# Antibody Fv designs against a Rhodospirillales STAS protein

The target was the sulfate transporter/antisigma-factor antagonist STAS from Rhodospirillales.

Target sequence: MGQDEIGDLGIIHLDGAQTLRTADETYSKLREEGGRYAVLEIDCLGVTEVDLSFIQMLIAARTRARSMGRTLRLAHPASGALLEALERGGFLTGIPDQATDQAFWLQPEKA

Starting Fv, numbered sequentially along each chain: VH: QVQLKESGPGLVAPSQSLSITCTVSGFFIKFQDFHWVRQPPGKGLEWLGVIDFEGDKYYNSALMSRVSISKDNSKSQVFLKMKSLQTDDTAMYYCARFDFLGFLLEPSFPYWGQGTSVTVSS VL: QAVVTQESALTTSPGETVTLTCRSSTGAVTTSNYANWVQEKPDHLFTGLIGGTNNRFPGVPARFSGSLIGDKAALTITGAQTEDEAIYFCALLYDDRAVFGGGTKLTVL

The two are predicted to dock like this:
């Protein structure tokens, strides 16, 4: 079995408050790990607080992954603090025929 | 409510420098790309450059020696600076771009500032 | 280096369907060019209509749609209205750089 420079699947577990104060550290981790895997999954089950900056940060990280031919996705459907923040921000009320944005939050693909 | 408001000097003498500030409200600018665009009187739009969410900058190749873009995330401000102005730099100057609330996960220009007029005249 | 070309002017009538096109000098327009359509109304009032080829921004009337037709990006107004009289710009992205077309003046008579 040969060594591959890029791994197949990586997983990052996030927990606690994910807000503007922590956004730089969290994005740096996602950016660094996103370069090592064809698919990077983000597990948000341990996240207890979310503001708009976390949502914006995840969108930015996904956009960068896609530009590099990589996939960033959630390990689980949005729940708890993240789901509440998405609902408050109106991120889940998009046009139905643009289901790709809602699928990122609510129906992530599995490899 | 997302708003972009440009402010600049209005009148500038030839060979002087221009500084324009775009003030953004309604979201955090850290994870957004911002473009500067101008429209000379009676003409179309000319893209000047972009500062992306990671802080990288790309400029119109015809202008890149004279243009710089920067931002201050803590003040929610994006800056355009141009040097060595000439009369043909007279234009309306706009800041533009971001995908409000993540509705589109693709680069887009949904929101534009009101623009600020810059006249280069002695 | 890339040049983006649009019709300089088009005329239509209320209730008619009109299509504006946007061509790239570098080849066929693809979804990787993230075509954007922007409307300019009097006094430099710019409003985004379409991004990423075919995605209408919030609040944009359903009569506006974006697509790729042949080698070009297209903006279609189905059932044009008198308030749609405006200048329409397309922008194509090449990597991280945007290039605007010259704009199409749409007259609705």

All structures and outcomes were predicted by computation, and none was measured experimentally.

## 1. VH Phe53Ile, Leu101Lys and Glu106Ile

The first candidate combined VH Phe53Ile in CDR-H2 with Leu101Lys and Glu106Ile in CDR-H3. Phe53 had rested against target Ala60, Leu101 had grazed target Phe91, and Glu106 had no consistent partner. Predicted affinity fell. No reliable pose emerged, and although losing the ring over Ala60 may have contributed, the three effects could not be separated.

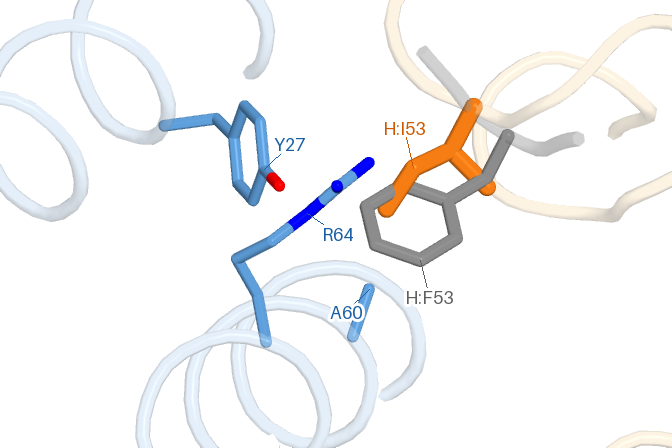
VH Phe53Ile near target Tyr27, Ala60 and Arg64, with the old side chain gray, the new one orange and target residues blue. Throughout, dashed lines are the polar contacts of just the one model drawn; a bond that most other predictions lack is treated as absent in the text.

## 2. VH Phe28Pro

VH Phe28Pro altered a CDR-H1 residue that lay against target Leu20 and Ser53 and hydrogen-bonded through its backbone to target Gln56. The modelled interface deteriorated sharply, and the binding geometry became uncertain. Proline lacks both an aromatic ring and an amide hydrogen and restricts the backbone, so it may have disturbed packing and hydrogen bonding together.

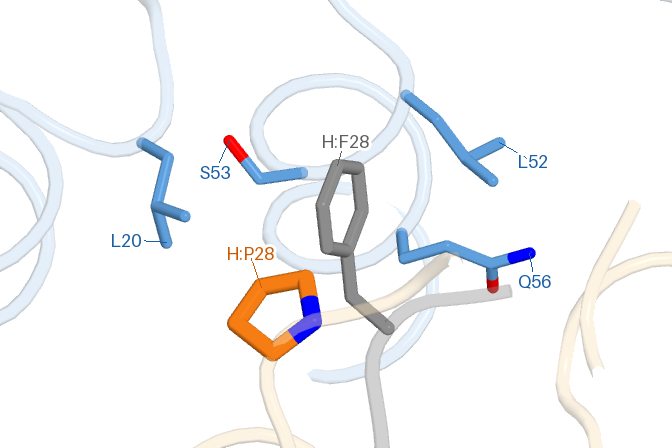
VH Phe28Pro with target Leu20, Leu52, Ser53 and Gln56.

## 3. VH Phe53Trp and Glu54Tyr

VH Phe53Trp enlarged the ring over target Ala60. Beside it, VH Glu54Tyr replaced a residue that packed against target Tyr27 and Arg64, hydrogen-bonded to Tyr27, and formed salt bridges with target Arg31 and Arg64. The calculation disfavored the pair and gave no dependable pose. Lost charge pairing was a plausible cause, as was crowding by two bulky rings.

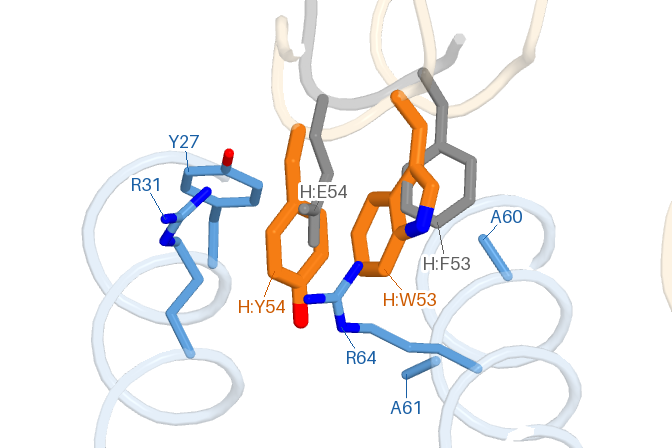
VH Phe53Trp and Glu54Tyr with target Tyr27, Arg31, Ala60, Ala61 and Arg64.

## 4. VH Phe53Leu

VH Phe53Leu was the only change here, again at the contact with target Ala60. The modelled interaction got weaker, and the Fv could not be placed with confidence. Hydrophobicity alone was apparently insufficient. A flat phenyl ring may cover the small alanine better than a branched chain, a reading consistent with the isoleucine candidate.

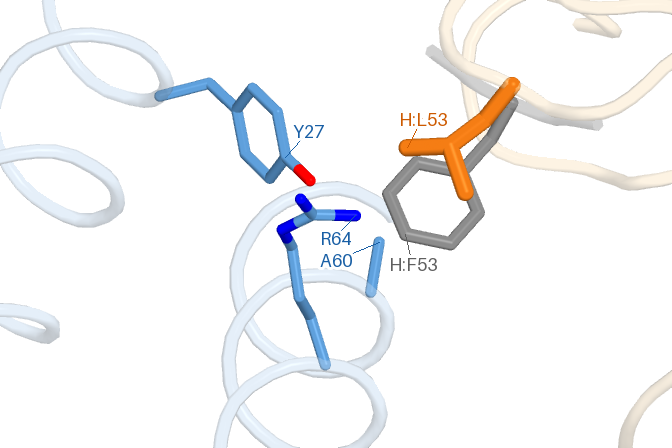
VH Phe53Leu with target Tyr27, Ala60 and Arg64.

## 5. VH Phe31Leu and Gly102Glu

This candidate carried VH Phe31Leu and Gly102Glu. In CDR-H1, Phe31 had nestled among the target's helical residues Ala23, Tyr27, Gln56, Met57 and Ala60, while Gly102 had skimmed target Ile59, Phe91 and Asp101. Predicted affinity fell steeply, leaving no trustworthy pose. Leucine may have underfilled the ring's site, or glutamate may have brought unwelcome bulk and charge near Asp101.

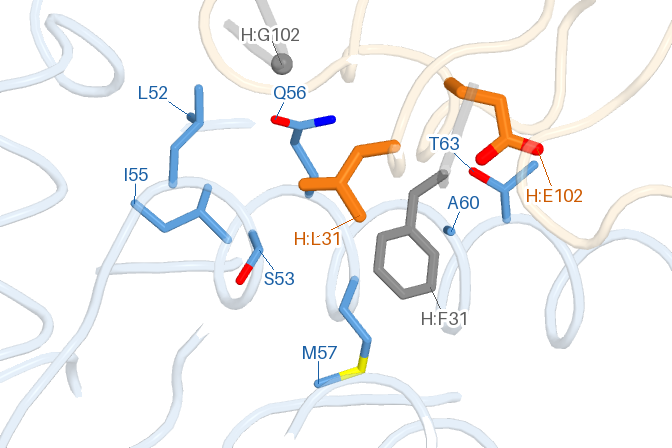
VH Phe31Leu and Gly102Glu laid onto the parent's pose, with target Leu52, Ser53, Gln56, Met57 and Ala60 among the residues drawn.

## 6. VH Phe100Tyr

VH Phe100Tyr added a hydroxyl to a CDR-H3 ring that had no persistent target contact. Predicted affinity was essentially unchanged, and the parent sequence was kept. The tyrosine reached target Ile59 and Thr63, and the backbones of VH Phe103 and Leu104 gained hydrogen bonds to target Asp101 and Arg66, respectively. Why these additions brought no benefit was unclear.

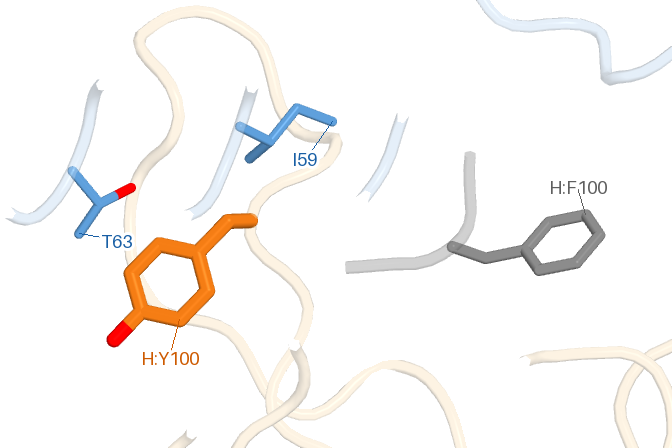
VH Phe100Tyr with target Ile59 and Thr63, the parent laid onto the new pose.

## 7. VH Glu54Asp

VH Glu54Asp shortened the acid that engaged target Tyr27, Arg31 and Arg64. The modelled interaction stayed about as strong, and the change was not adopted. Aspartate kept the hydrogen bond and salt bridges but no longer packed against Tyr27. Elsewhere, VH Leu105 met target Phe104 and VH Phe28 lost its packing on target Ser53. The carboxylate appeared to matter more than chain length.

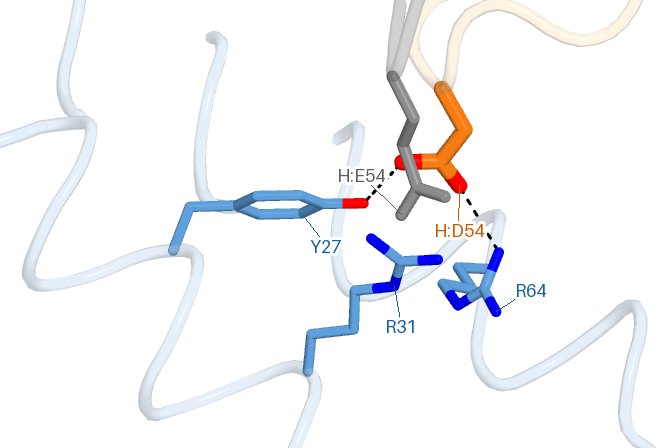
VH Glu54Asp with target Tyr27, Arg31 and Arg64.

## 8. VH Phe31His and Gln32Tyr

VH Phe31His changed the ring lodged between target Tyr27, Met57 and their neighbors, and VH Gln32Tyr replaced a residue that only brushed target Gln56. The candidate was strongly disfavored by the calculation, and its pose was unresolved. A smaller, polar histidine probably suited this largely nonpolar site poorly, though the added tyrosine could also have been responsible.

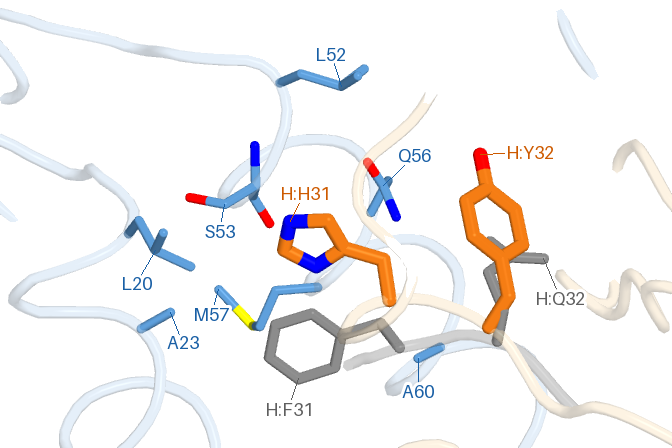
VH Phe31His and Gln32Tyr laid onto the parent's pose, with target Leu20, Ala23, Gln56, Met57 and Ala60 among the residues drawn.

## 9. VH Phe28Leu and Glu54Gln

VH Phe28Leu removed the ring against target Leu20 and Ser53, while VH Glu54Gln neutralized the partner of target Arg31 and Arg64. The modelled interface deteriorated, with no well-defined binding mode. Glutamine can hydrogen-bond but cannot form salt bridges, and leucine offers less surface than phenylalanine. Either loss could have accounted for the result.

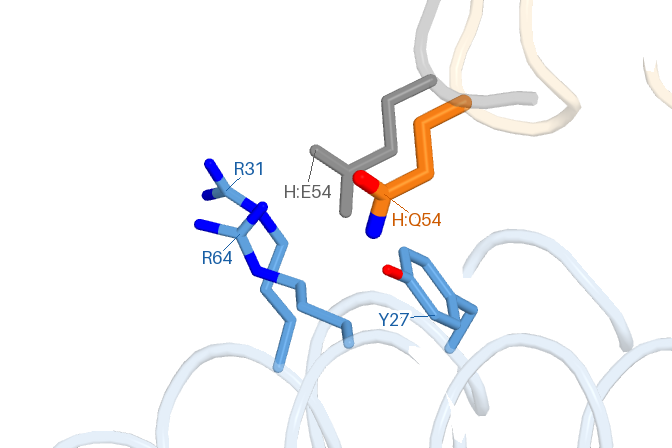
VH Glu54Gln laid onto the parent's pose, with target Tyr27, Arg31 and Arg64.

## 10. VH Glu54Gln, Phe103Pro and Leu105Pro

VH Glu54Gln, facing the target arginines, was next combined with VH Phe103Pro and Leu105Pro. Phe103 had lightly touched target Gly94 and Asp101. Leu105 had leaned on target Ile59 and Arg62, with its backbone hydrogen-bonded to target Arg66. The modelled interaction got much weaker, and no credible pose was found. The prolines may have distorted CDR-H3, compounding the loss of charge.

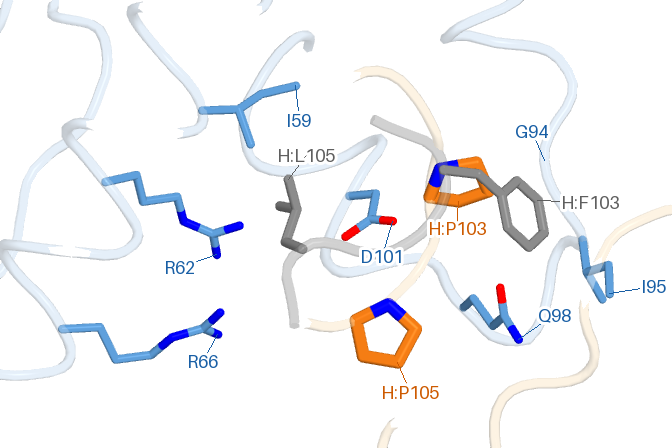
VH Phe103Pro and Leu105Pro laid onto the parent's pose, with target Ile59, Arg62, Arg66, Gly94 and Asp101 among the residues drawn.

## 11. VH Phe31Tyr

VH Phe31Tyr added only a hydroxyl to the ring surrounded by target Ala23, Tyr27, Gln56, Met57 and Ala60. Predicted affinity fell, and the pose was again uncertain. Together with the leucine and histidine candidates, this suggested a close-fitting site that preferred a nonpolar ring of phenylalanine's size.

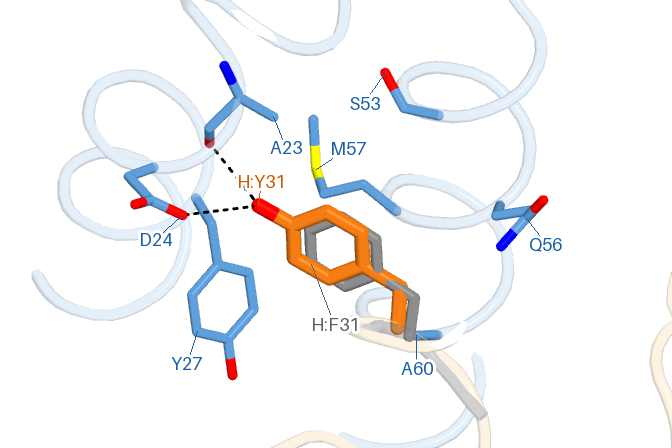
VH Phe31Tyr with target Ala23, Asp24, Tyr27, Ser53, Gln56, Met57 and Ala60.

## 12. VH Phe100Tyr, Phe103Glu and Leu104Gly

This candidate remodelled CDR-H3 with VH Phe100Tyr, Phe103Glu and Leu104Gly. Phe100 had lacked a stable partner, Phe103 had grazed target Gly94 and Asp101, and Leu104 had grazed the same aspartate. The modelled interface improved, and the candidate became the parent sequence.

Tyr100 packed against target Thr63, Glu103 lay loosely beside target Arg62, Arg66 and Thr100, and Gly104 brushed Arg66. Since the tyrosine alone had been neutral, the gain probably involved one or both of the other changes. An acid near the arginines and a flexible glycine may have helped the loop settle.

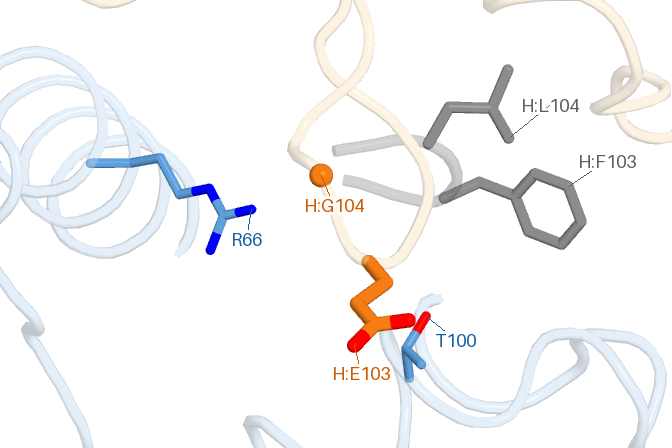
VH Phe103Glu and Leu104Gly with target Arg66 and Thr100, the previous parent laid onto the new pose.

## 13. VH Tyr100Met and Leu105Phe

VH Tyr100Met and Leu105Phe were made in the new parent sequence, where Tyr100 contacted target Thr63 and Leu105 contacted target Arg62 and Thr63. The pair was disfavored by the calculation. Met100 rested on target Ile59, and Phe105 on target Ile59, Arg62, Asp101 and Phe104. Neither retained Thr63, which hinted that covering this residue was worth more than wider packing elsewhere.

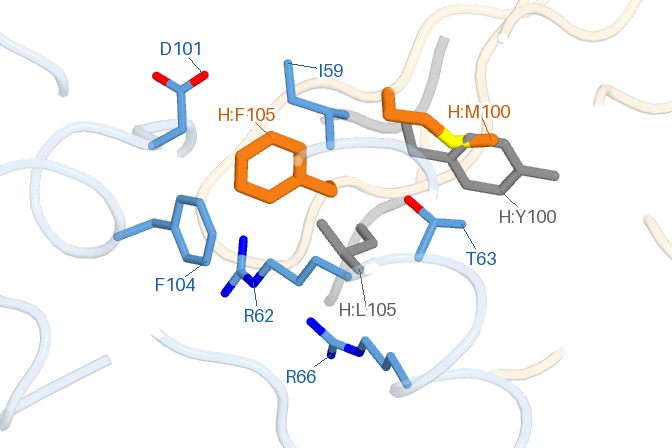
VH Leu105Phe and Tyr100Met with target Ile59, Arg62, Thr63, Arg66, Asp101 and Phe104.

## 14. VH Lys30Arg

VH Lys30Arg exchanged one basic residue for another in CDR-H1. The lysine had formed a salt bridge with target Asp24 in the starting design but merely lay against it in the current parent sequence. Predicted affinity rose substantially, and the change was carried forward. Arginine both packed against Asp24 and formed the salt bridge, probably because its longer reach and planar guanidinium group engaged the carboxylate more readily.

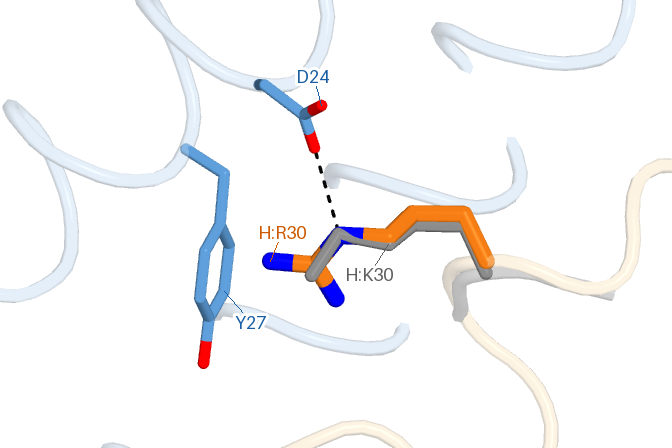
VH Lys30Arg with target Asp24 and Tyr27.

## 15. VH Gln32Ile and VL Phe57Leu

VH Gln32Ile altered a marginal contact with target Gln56, and VL Phe57Leu changed a CDR-L2 residue with no regular partner. The modelled interaction got stronger, and both changes entered the parent sequence. Ile32 still only brushed Gln56, Leu57 grazed target Gln98, and VH Phe27 lost its packing against target Leu52 and Gln56. These contacts did not explain the gain.

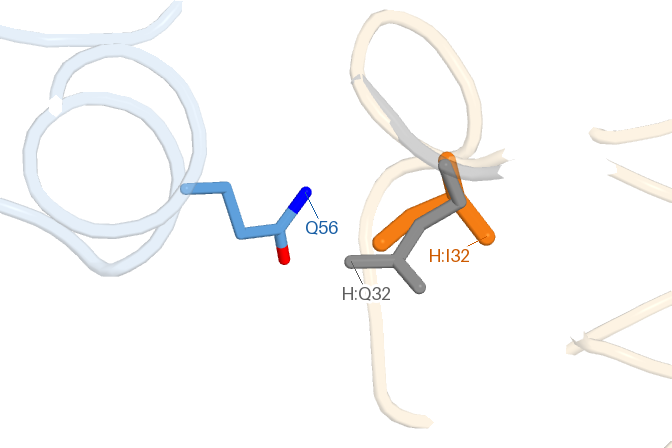
VH Gln32Ile with target Gln56.

## 16. VH Gly102Val and Leu105Lys

VH Gly102Val added a side chain where glycine had skimmed target Arg62, Ala99, Thr100 and Asp101. VH Leu105Lys replaced the leucine lying on target Arg62, Thr63 and Arg66. Predicted affinity fell, so the parent sequence was retained.

Val102 packed against target Ile59, Arg62, Phe104 and Trp105 and gained a backbone hydrogen bond to Arg62, while VH Glu103 lost its own. Lys105 kept only a glancing contact with Arg66. Lost leucine packing and repulsion from the arginines may have outweighed the valine's new contacts, although neither change was tested alone.

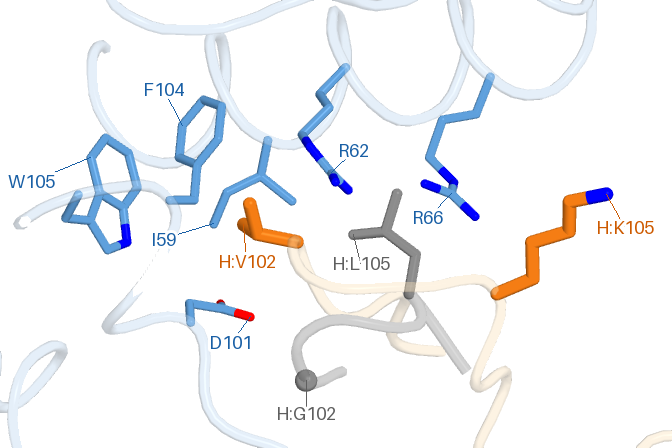
VH Gly102Val and Leu105Lys with target Ile59, Arg62, Arg66, Asp101, Phe104 and Trp105, the parent laid onto the new pose.

## Final design and the target's preferences

Candidate 15 was the best overall, with a confidently modelled interface and a predicted affinity far above that of the starting design. It carried VH Lys30Arg, Gln32Ile, Phe100Tyr, Phe103Glu and Leu104Gly, together with VL Phe57Leu.

Final sequence: VH: QVQLKESGPGLVAPSQSLSITCTVSGFFIRFIDFHWVRQPPGKGLEWLGVIDFEGDKYYNSALMSRVSISKDNSKSQVFLKMKSLQTDDTAMYYCARFDYLGEGLEPSFPYWGQGTSVTVSS VL: QAVVTQESALTTSPGETVTLTCRSSTGAVTTSNYANWVQEKPDHLFTGLIGGTNNRLPGVPARFSGSLIGDKAALTITGAQTEDEAIYFCALLYDDRAVFGGGTKLTVL

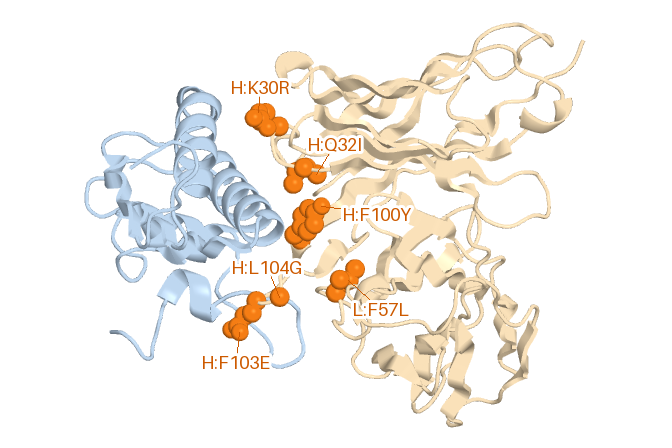
The final complex, with the target pale blue, the Fv pale orange and side chains that differ from the start shown as orange spheres.

On the target's helices, the predictions favored phenylalanines at VH 28 (against target Leu20, Leu52 and Ser53), VH 31 (among target Ala23, Tyr27, Gln56, Met57 and Ala60) and VH 53 (over target Ala60 and Thr63). They also favored complementary charges: arginine at VH 30 for target Asp24, and either acid at VH 54 for target Arg31 and Arg64.

In CDR-H3, the preferred combination placed VH Tyr100 and Leu105 against target Thr63, with the backbones of VH Glu103 and Gly104 hydrogen-bonded to target Arg62 and Arg66, respectively. Glu103 also bonded to the backbone of target Thr100 but lay near the like charge of target Asp101, so its acid was not clearly optimal. VL Arg56 and Gly59, never varied, engaged the target loop from Asp97 to Ala99.

The calculations argued against proline at VH 28, leucine at VH 53 and even an added hydroxyl at VH 31. Less certainly, because these changes came in combinations, they disfavored neutralizing VH 54, placing prolines in CDR-H3 and replacing VH Leu105, whether with a ring or with a positive charge beside the target's arginines.